Scientist: The target is a bacterial L-rhamnose mutarotase.

Target sequence: MIRQGLVLRLKPGALAEYVRHHDSIPTDWPDLAAALKVSGVKTIRTFEADPLLFLYAEVDDEGAFARLWDSDPHKKWAQVMAPLIELDADNKPDARFIPQVFNFEA

Starting binder sequence: NRRRLRRRRLSLEEWMEVYLEAIEEFERLAKEDKDDAIEFIKEYAEDYELDEDLLEELLEEIKKEDSPKAIKEKFMIFLYKNFGPFFLALI

This is the structural model for those sequences.
Amino acid sequence: MIRQGLVLRLKPGALAEYVRHHDSIPTDWPDLAAALKVSGVKTIRTFEADPLLFLYAEVDDEGAFARLWDSDPHKKWAQVMAPLIELDADNKPDARFIPQVFNFEA
Amino acid sequence: NRRRLRRRRLSLEEWMEVYLEAIEEFERLAKEDKDDAIEFIKEYAEDYELDEDLLEELLEEIKKEDSPKAIKEKFMIFLYKNFGPFFLALI
């Protein structure tokens, strides 16, 4: 089990559309939901402090997101997400990995 | 390679295609001639200034691997280690 944190910045005004697309996954993107599962993505939890998103994911192994990226449903999904994400100076998503610094299990 | 000195700024859409097209080209080469696939990775890593230690590790792993499918997965993991936040930011 690998735990991965990410912070990313949305474009101004993009939050509502970002949320709408994700809420639609069970009904409009069943192939994406299947690709997430087959790739080994166990959970994704995303929290917002507009325009920032804080994503926490649990995946089976280090290849999970690479397998997802190579899937046809994710290729289509990435085109939908691309216009919503703020860019850095190199025109890559303005995002970075954030490390876990605490874990508590009751 | 003069490409690395002249083309440093890509659009987001071009970045997305760089990863997907690299995977496709690498897979094609690995099925035909692993030495050509290795040369492709070296040129690709130089062009995009990817991590040299990760590249060396990848090349050592690929030399031991005969399955094109397994070689493709190792290359994809290498790309993820170099571009990680990119892959998650578009989920």

Colleague: Every structure and binding outcome here is a computed prediction, not a measurement.

Scientist: Binder Leu12, in helix 2, rests against the target's Ala82, Leu87 and Pro93. Does predicted binding get worse or better with p.Leu12His?

Colleague: Worse, most likely. Histidine keeps target Ala82 and Leu87 but loses Pro93, and binder Met16 and Leu20 lose contacts too. A polar ring probably suits this nonpolar patch less well than leucine.

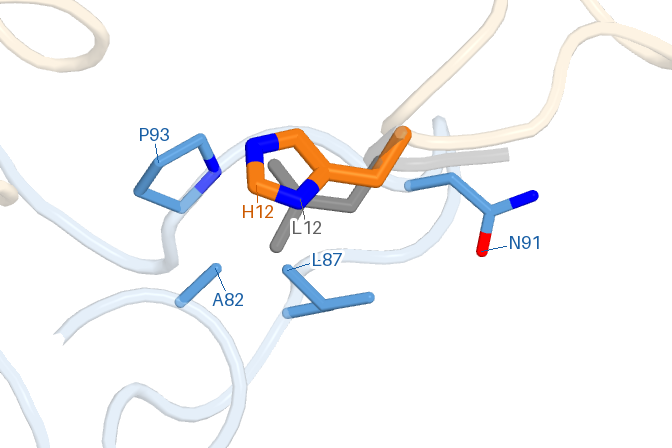
The p.Leu12His site with target Ala82, Leu87 and Pro93, showing the old side chain in gray, the new one in orange and target residues in blue. Each close-up shows one of several predicted models, with close polar atoms joined by dashes; only those that persist from model to model count as bonds in the text.

Scientist: On the same helix, binder Tyr19 touches target Trp69. Does p.Tyr19Leu make a weaker binder?

Colleague: Not weaker; it is predicted to be stronger, and becomes the running best. Leucine still meets Trp69, while binder Phe87 gains target Phe65 and the backbone of binder Leu90 hydrogen-bonds to target Trp77. The smaller hydrophobic side chain may let its neighbours settle closer.

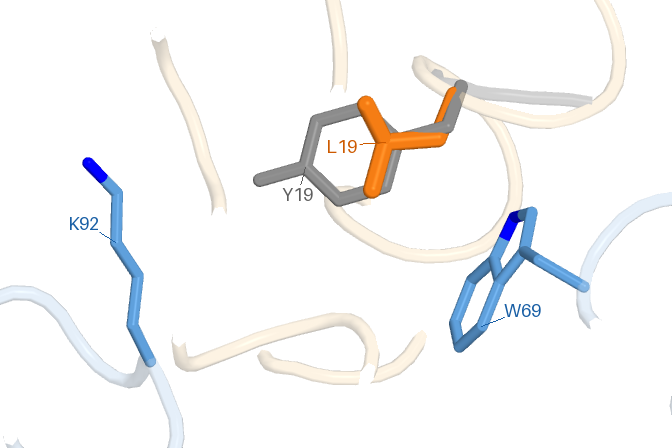
The p.Tyr19Leu site with target Trp69 and Lys92.

Scientist: Binder Phe86, in helix 6, lies against target Trp69, Lys92 and Pro93. Should I prioritize p.Phe86Lys?

Colleague: No, predicted binding falls sharply. Lysine keeps target Lys92 and Pro93, adding a salt bridge to Asp88 and a hydrogen bond to the Pro93 backbone, but it loses Trp69. The polar gains apparently cannot replace the ring's packing.

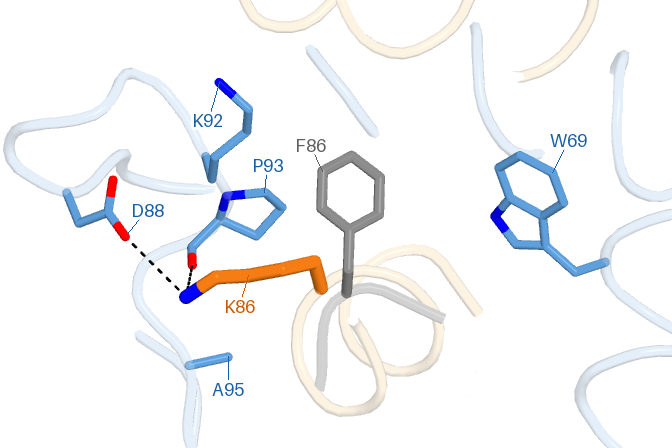
The p.Phe86Lys site with target Trp69, Asp88, Lys92 and Pro93.

Scientist: Ile91, at the binder's C-terminus, touches target Phe65 and Leu68, and its backbone hydrogen-bonds to His22. Would you expect p.Ile91Asn to help engagement?

Colleague: No, modelled engagement seems unaffected, so isoleucine stays. Asparagine keeps the His22 bond and trades the nonpolar contacts for hydrogen bonds to target His74 and Trp77, which binder Leu90 gives up. Gains and losses may cancel.

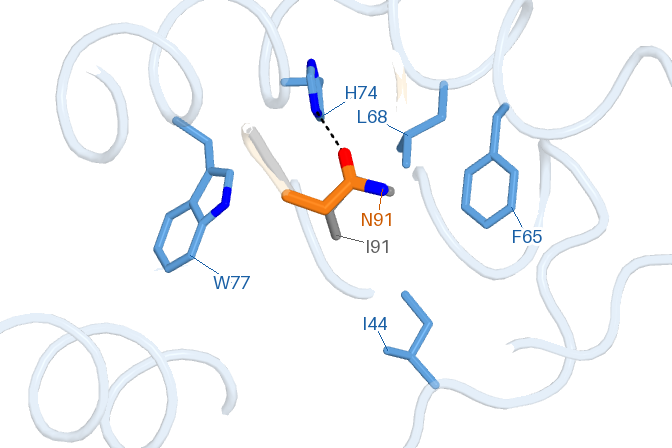
The p.Ile91Asn site with target Phe65, Leu68, His74 and Trp77.

Scientist: Binder Tyr80, in helix 5, meets target Phe65 and Phe97. Is binding worse or better with p.Tyr80Arg?

Colleague: Worse, by the prediction. Arginine keeps target Phe97 and hydrogen-bonds to Gln4, but leaves Phe65. This aromatic surface probably prefers another ring to a flexible, charged chain.

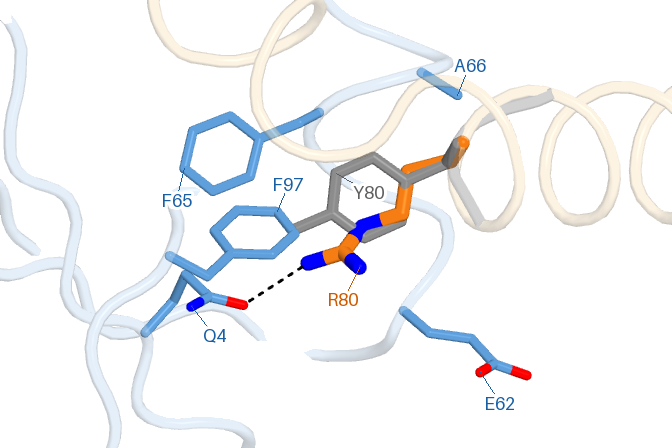
The p.Tyr80Arg site with target Gln4, Phe65 and Phe97.

Scientist: Arg9, in a binder loop, hydrogen-bonds to target Asn91 and the backbone of target Ala89. I wonder whether p.Arg9Met weakens binding.

Colleague: It is predicted to be about equivalent, and the running best keeps arginine. Methionine finds no lasting contact with the target, which suggests that those bonds add little, perhaps because water can satisfy the same groups.

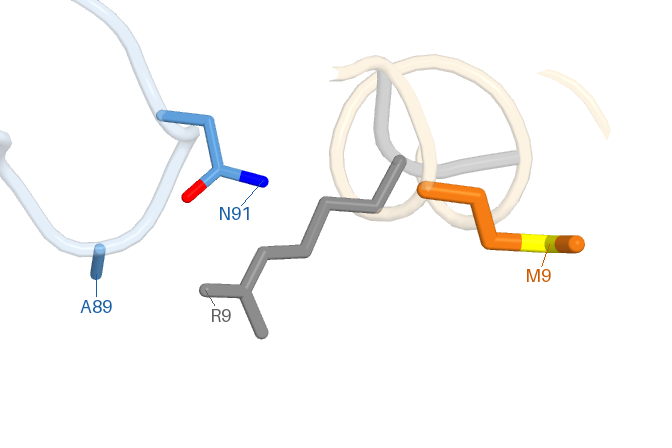
The p.Arg9Met site with target Ala89 and Asn91.

Scientist: Binder Met16, in helix 2, contacts target Trp69 and Ala78. Does p.Met16Ser deserve priority when I choose what to make?

Colleague: No, deprioritize it; computed binding falls. Serine only grazes target Trp69 and no longer reaches Ala78. It is probably too short and polar to fill the space that methionine covers.

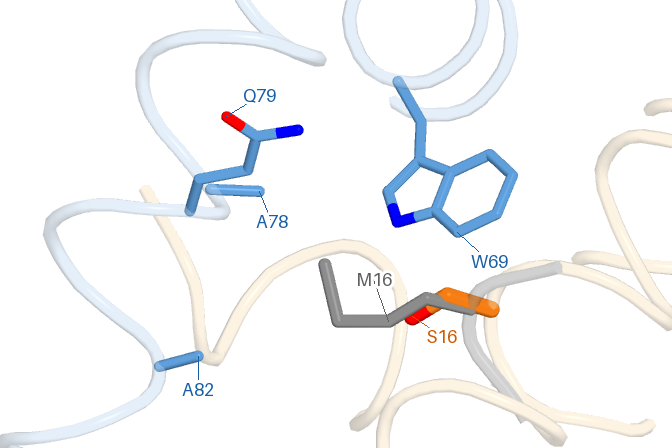
The p.Met16Ser site with target Trp69 and Ala78.

Scientist: Back to binder Ile91, beside target Phe65 and Leu68. Would p.Ile91Trp help the binder engage?

Colleague: No, predicted engagement is about the same, so isoleucine remains. Tryptophan instead lies against target His22, Ile25, Leu36 and Ile44, and its backbone gains a bond to Trp77. Meanwhile, binder Leu90 loses target His74 and Ala78. The large ring seems to exchange contacts without net benefit.

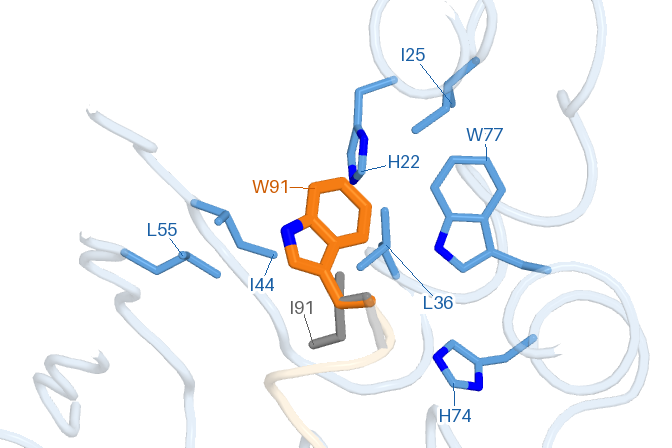
The p.Ile91Trp site with target His22, Ile25, Leu36, Ile44 and Trp77.

Scientist: Binder Leu88, in helix 6, sits among target Leu6, Phe65 and Phe97. Can you tell me which way binding moves with p.Leu88Ile?

Colleague: It is predicted to get better, and this mutant becomes the running best. Isoleucine keeps those partners and adds target Leu55, while binder Leu90 gains target Ile85 and loses its bond to His74. Branching nearer the backbone may fit this hydrophobic pocket better at the same size.

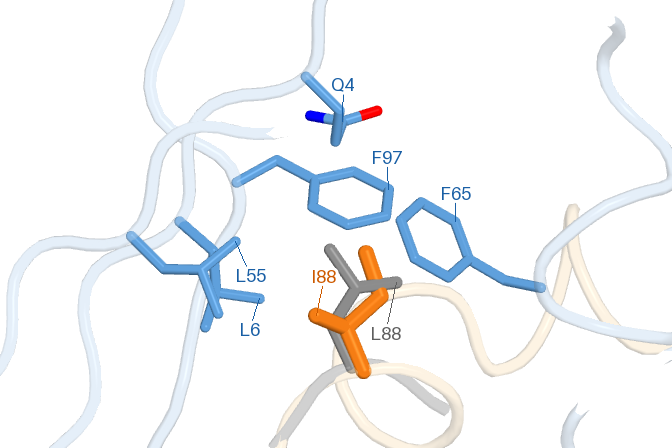
The p.Leu88Ile site with target Leu6, Leu55, Phe65 and Phe97.

Scientist: Binder Glu73, in helix 5, lies along target Arg67 and forms a salt bridge with it, but is also near the target's negatively charged Asp61. Does p.Glu73Thr give a weaker binder?

Colleague: Yes, a weaker one in the prediction. Threonine makes no persistent target contact. Losing the pairing with Arg67 probably costs more than is gained by easing any repulsion from Asp61.

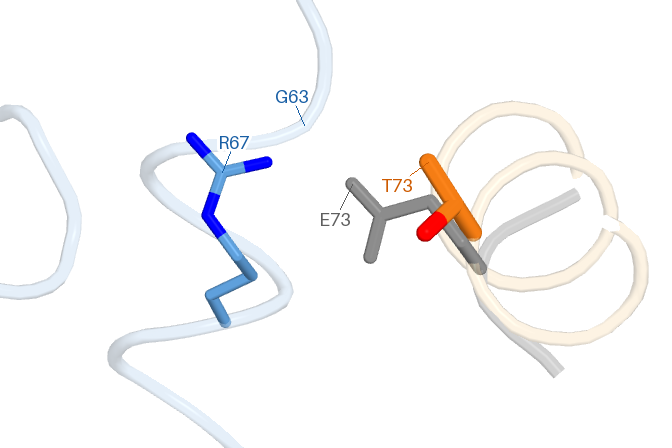
The p.Glu73Thr site with target Gly63 and Arg67.

Scientist: Binder Phe87, in helix 6, touches target Phe65, Ala66 and Trp69. Should p.Phe87Trp go high on my list?

Colleague: No, move it down; expected binding falls. Tryptophan retains target Ala66 and Trp69 but loses Phe65. The bulkier ring may be harder to accommodate here.

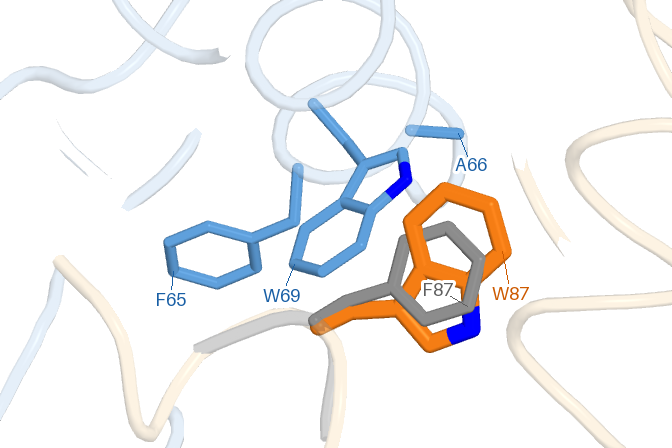
The p.Phe87Trp site with target Phe65, Ala66 and Trp69.

Scientist: Starting from that same phenylalanine and its contacts, would you expect p.Phe87Met to help?

Colleague: No, computed engagement seems unaffected, and phenylalanine stays. Methionine also keeps target Ala66 and Trp69 and loses Phe65, so that loss alone cannot explain the tryptophan result. A flexible hydrophobic chain may fit where a larger, rigid ring struggles.

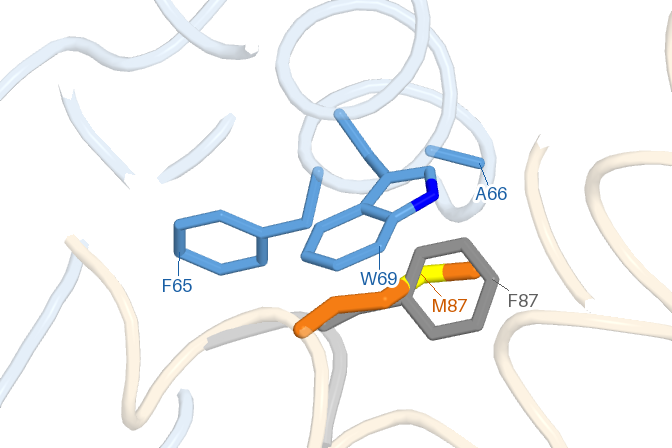
The p.Phe87Met site with target Phe65, Ala66 and Trp69.

Scientist: Returning to binder Phe86, against target Trp69, Lys92 and Pro93, does binding get worse or better with p.Phe86Gln?

Colleague: Far worse, the prediction says. Like lysine, glutamine keeps target Lys92 and Pro93 and bonds to the Pro93 backbone, but loses Trp69. Binder Leu20 loses that tryptophan too. Both mutants suggest that hydrophobic contact with Trp69 matters greatly at this position.

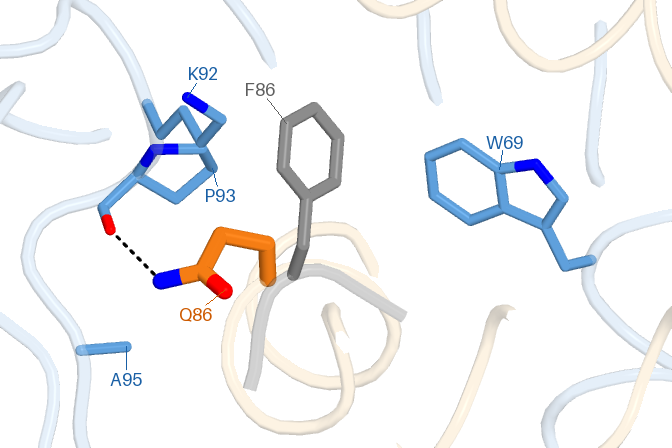
The p.Phe86Gln site with target Trp69, Lys92 and Pro93.

Scientist: Binder Ile91 still has target Phe65 and Leu68 as neighbours. Might p.Ile91Tyr make the binder weaker?

Colleague: Yes, it is modelled as weaker. Tyrosine leaves them for target His22, Ile25, Leu36, Ile44 and Trp77, with backbone bonds to His22 and Trp77. That closely resembles the tolerated tryptophan, so the contacts don't explain the drop. This mutant also carries p.Leu88Ile, which makes the comparison inexact.

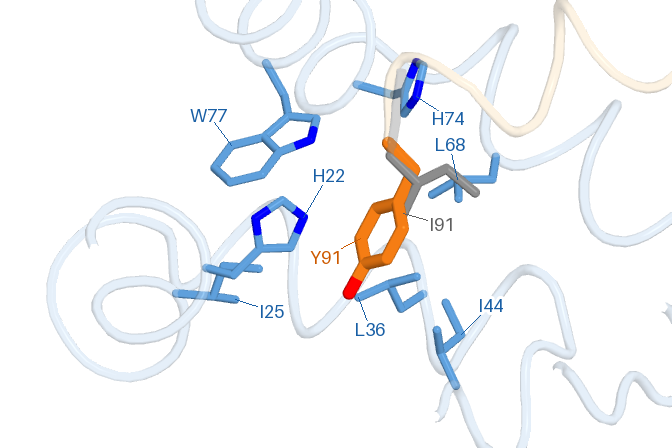
The p.Ile91Tyr site with target His22, Ile25, Leu36, Ile44 and Trp77.

Scientist: Binder Leu19, in helix 2, leans on target Trp69. Should I prioritize p.Leu19Ser?

Colleague: No, predicted binding falls a long way. Serine hardly reaches Trp69, and binder Phe86 loses it, although binder Trp15 picks it up. Hydrogen bonds from binder Leu10 and Trp15 to target Asn91 and Asp90 also disappear. With leucine ahead of tyrosine and serine far behind leucine, the position seems to favor moderate hydrophobic bulk.

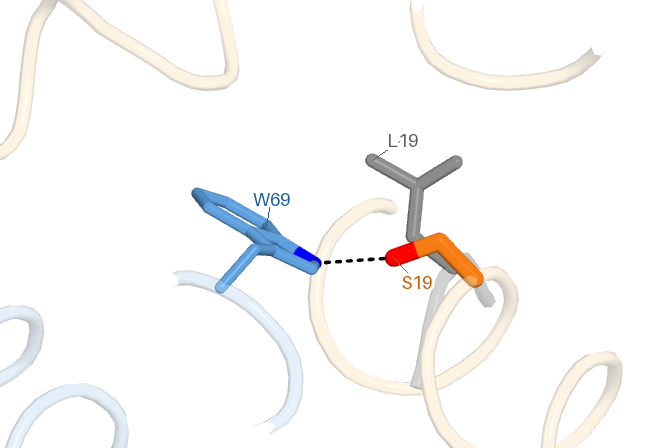
The p.Leu19Ser site with target Trp69.

Scientist: Next door, binder Leu20 contacts target Trp69 and Lys75. Would you expect p.Leu20Trp to help engagement?

Colleague: Yes, it is predicted to help, and it becomes the running best. Tryptophan keeps both partners, reaches target Ala78 and hydrogen-bonds to the Trp69 backbone. Binder Met16 gains target Gln79 and Ala82, though binder Phe87 loses target Phe65. The indole probably helps by offering both a broad surface and a hydrogen-bond donor.

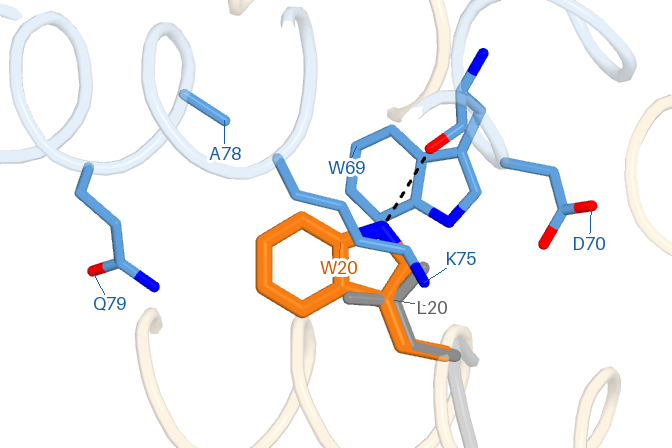
The p.Leu20Trp site with target Trp69, Lys75 and Ala78.

Scientist: Which design is best overall?

Colleague: The one carrying p.Tyr19Leu, p.Leu88Ile and p.Leu20Trp. Its predicted binding is far better than the starting design's, and its interface is modelled with confidence.

Final sequence: NRRRLRRRRLSLEEWMEVLWEAIEEFERLAKEDKDDAIEFIKEYAEDYELDEDLLEELLEEIKKEDSPKAIKEKFMIFLYKNFGPFFIALI

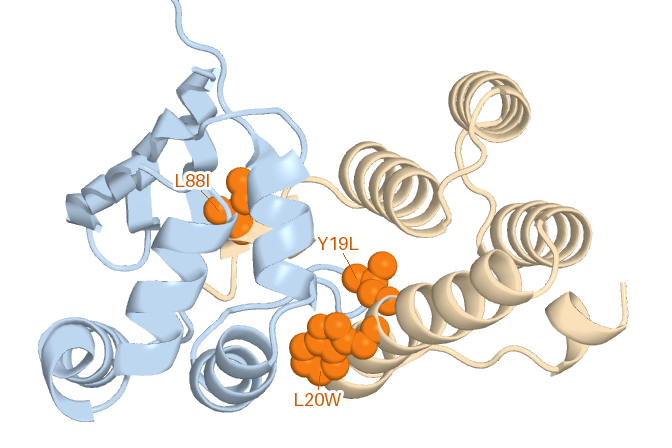
The whole final complex, with the target in pale blue, the binder in pale orange and the side chains changed by p.Tyr19Leu, p.Leu20Trp and p.Leu88Ile as orange spheres.

Scientist: What does this target want from a binder?

Colleague: The predictions favor hydrophobic side chains gathered around target Trp69. On the binder, that means phenylalanine at 86, a medium-sized leucine at 19, a long nonpolar chain such as methionine at 16, and tryptophan at 20. Around target Phe65 and Phe97, they favor an aromatic residue at binder position 80 and isoleucine at 88. They also favor keeping binder Glu73 opposite target Arg67.

Other binder positions allow more freedom. Position 9 accepts arginine or methionine, and 87 accepts phenylalanine or methionine, but fares worse with tryptophan. Position 91 accepts isoleucine, asparagine or tryptophan, but fares worse with tyrosine. Above all, the predictions argue against polar or charged replacements at binder positions 12, 16, 80 and especially 19 and 86, even where these bring a new hydrogen bond or salt bridge.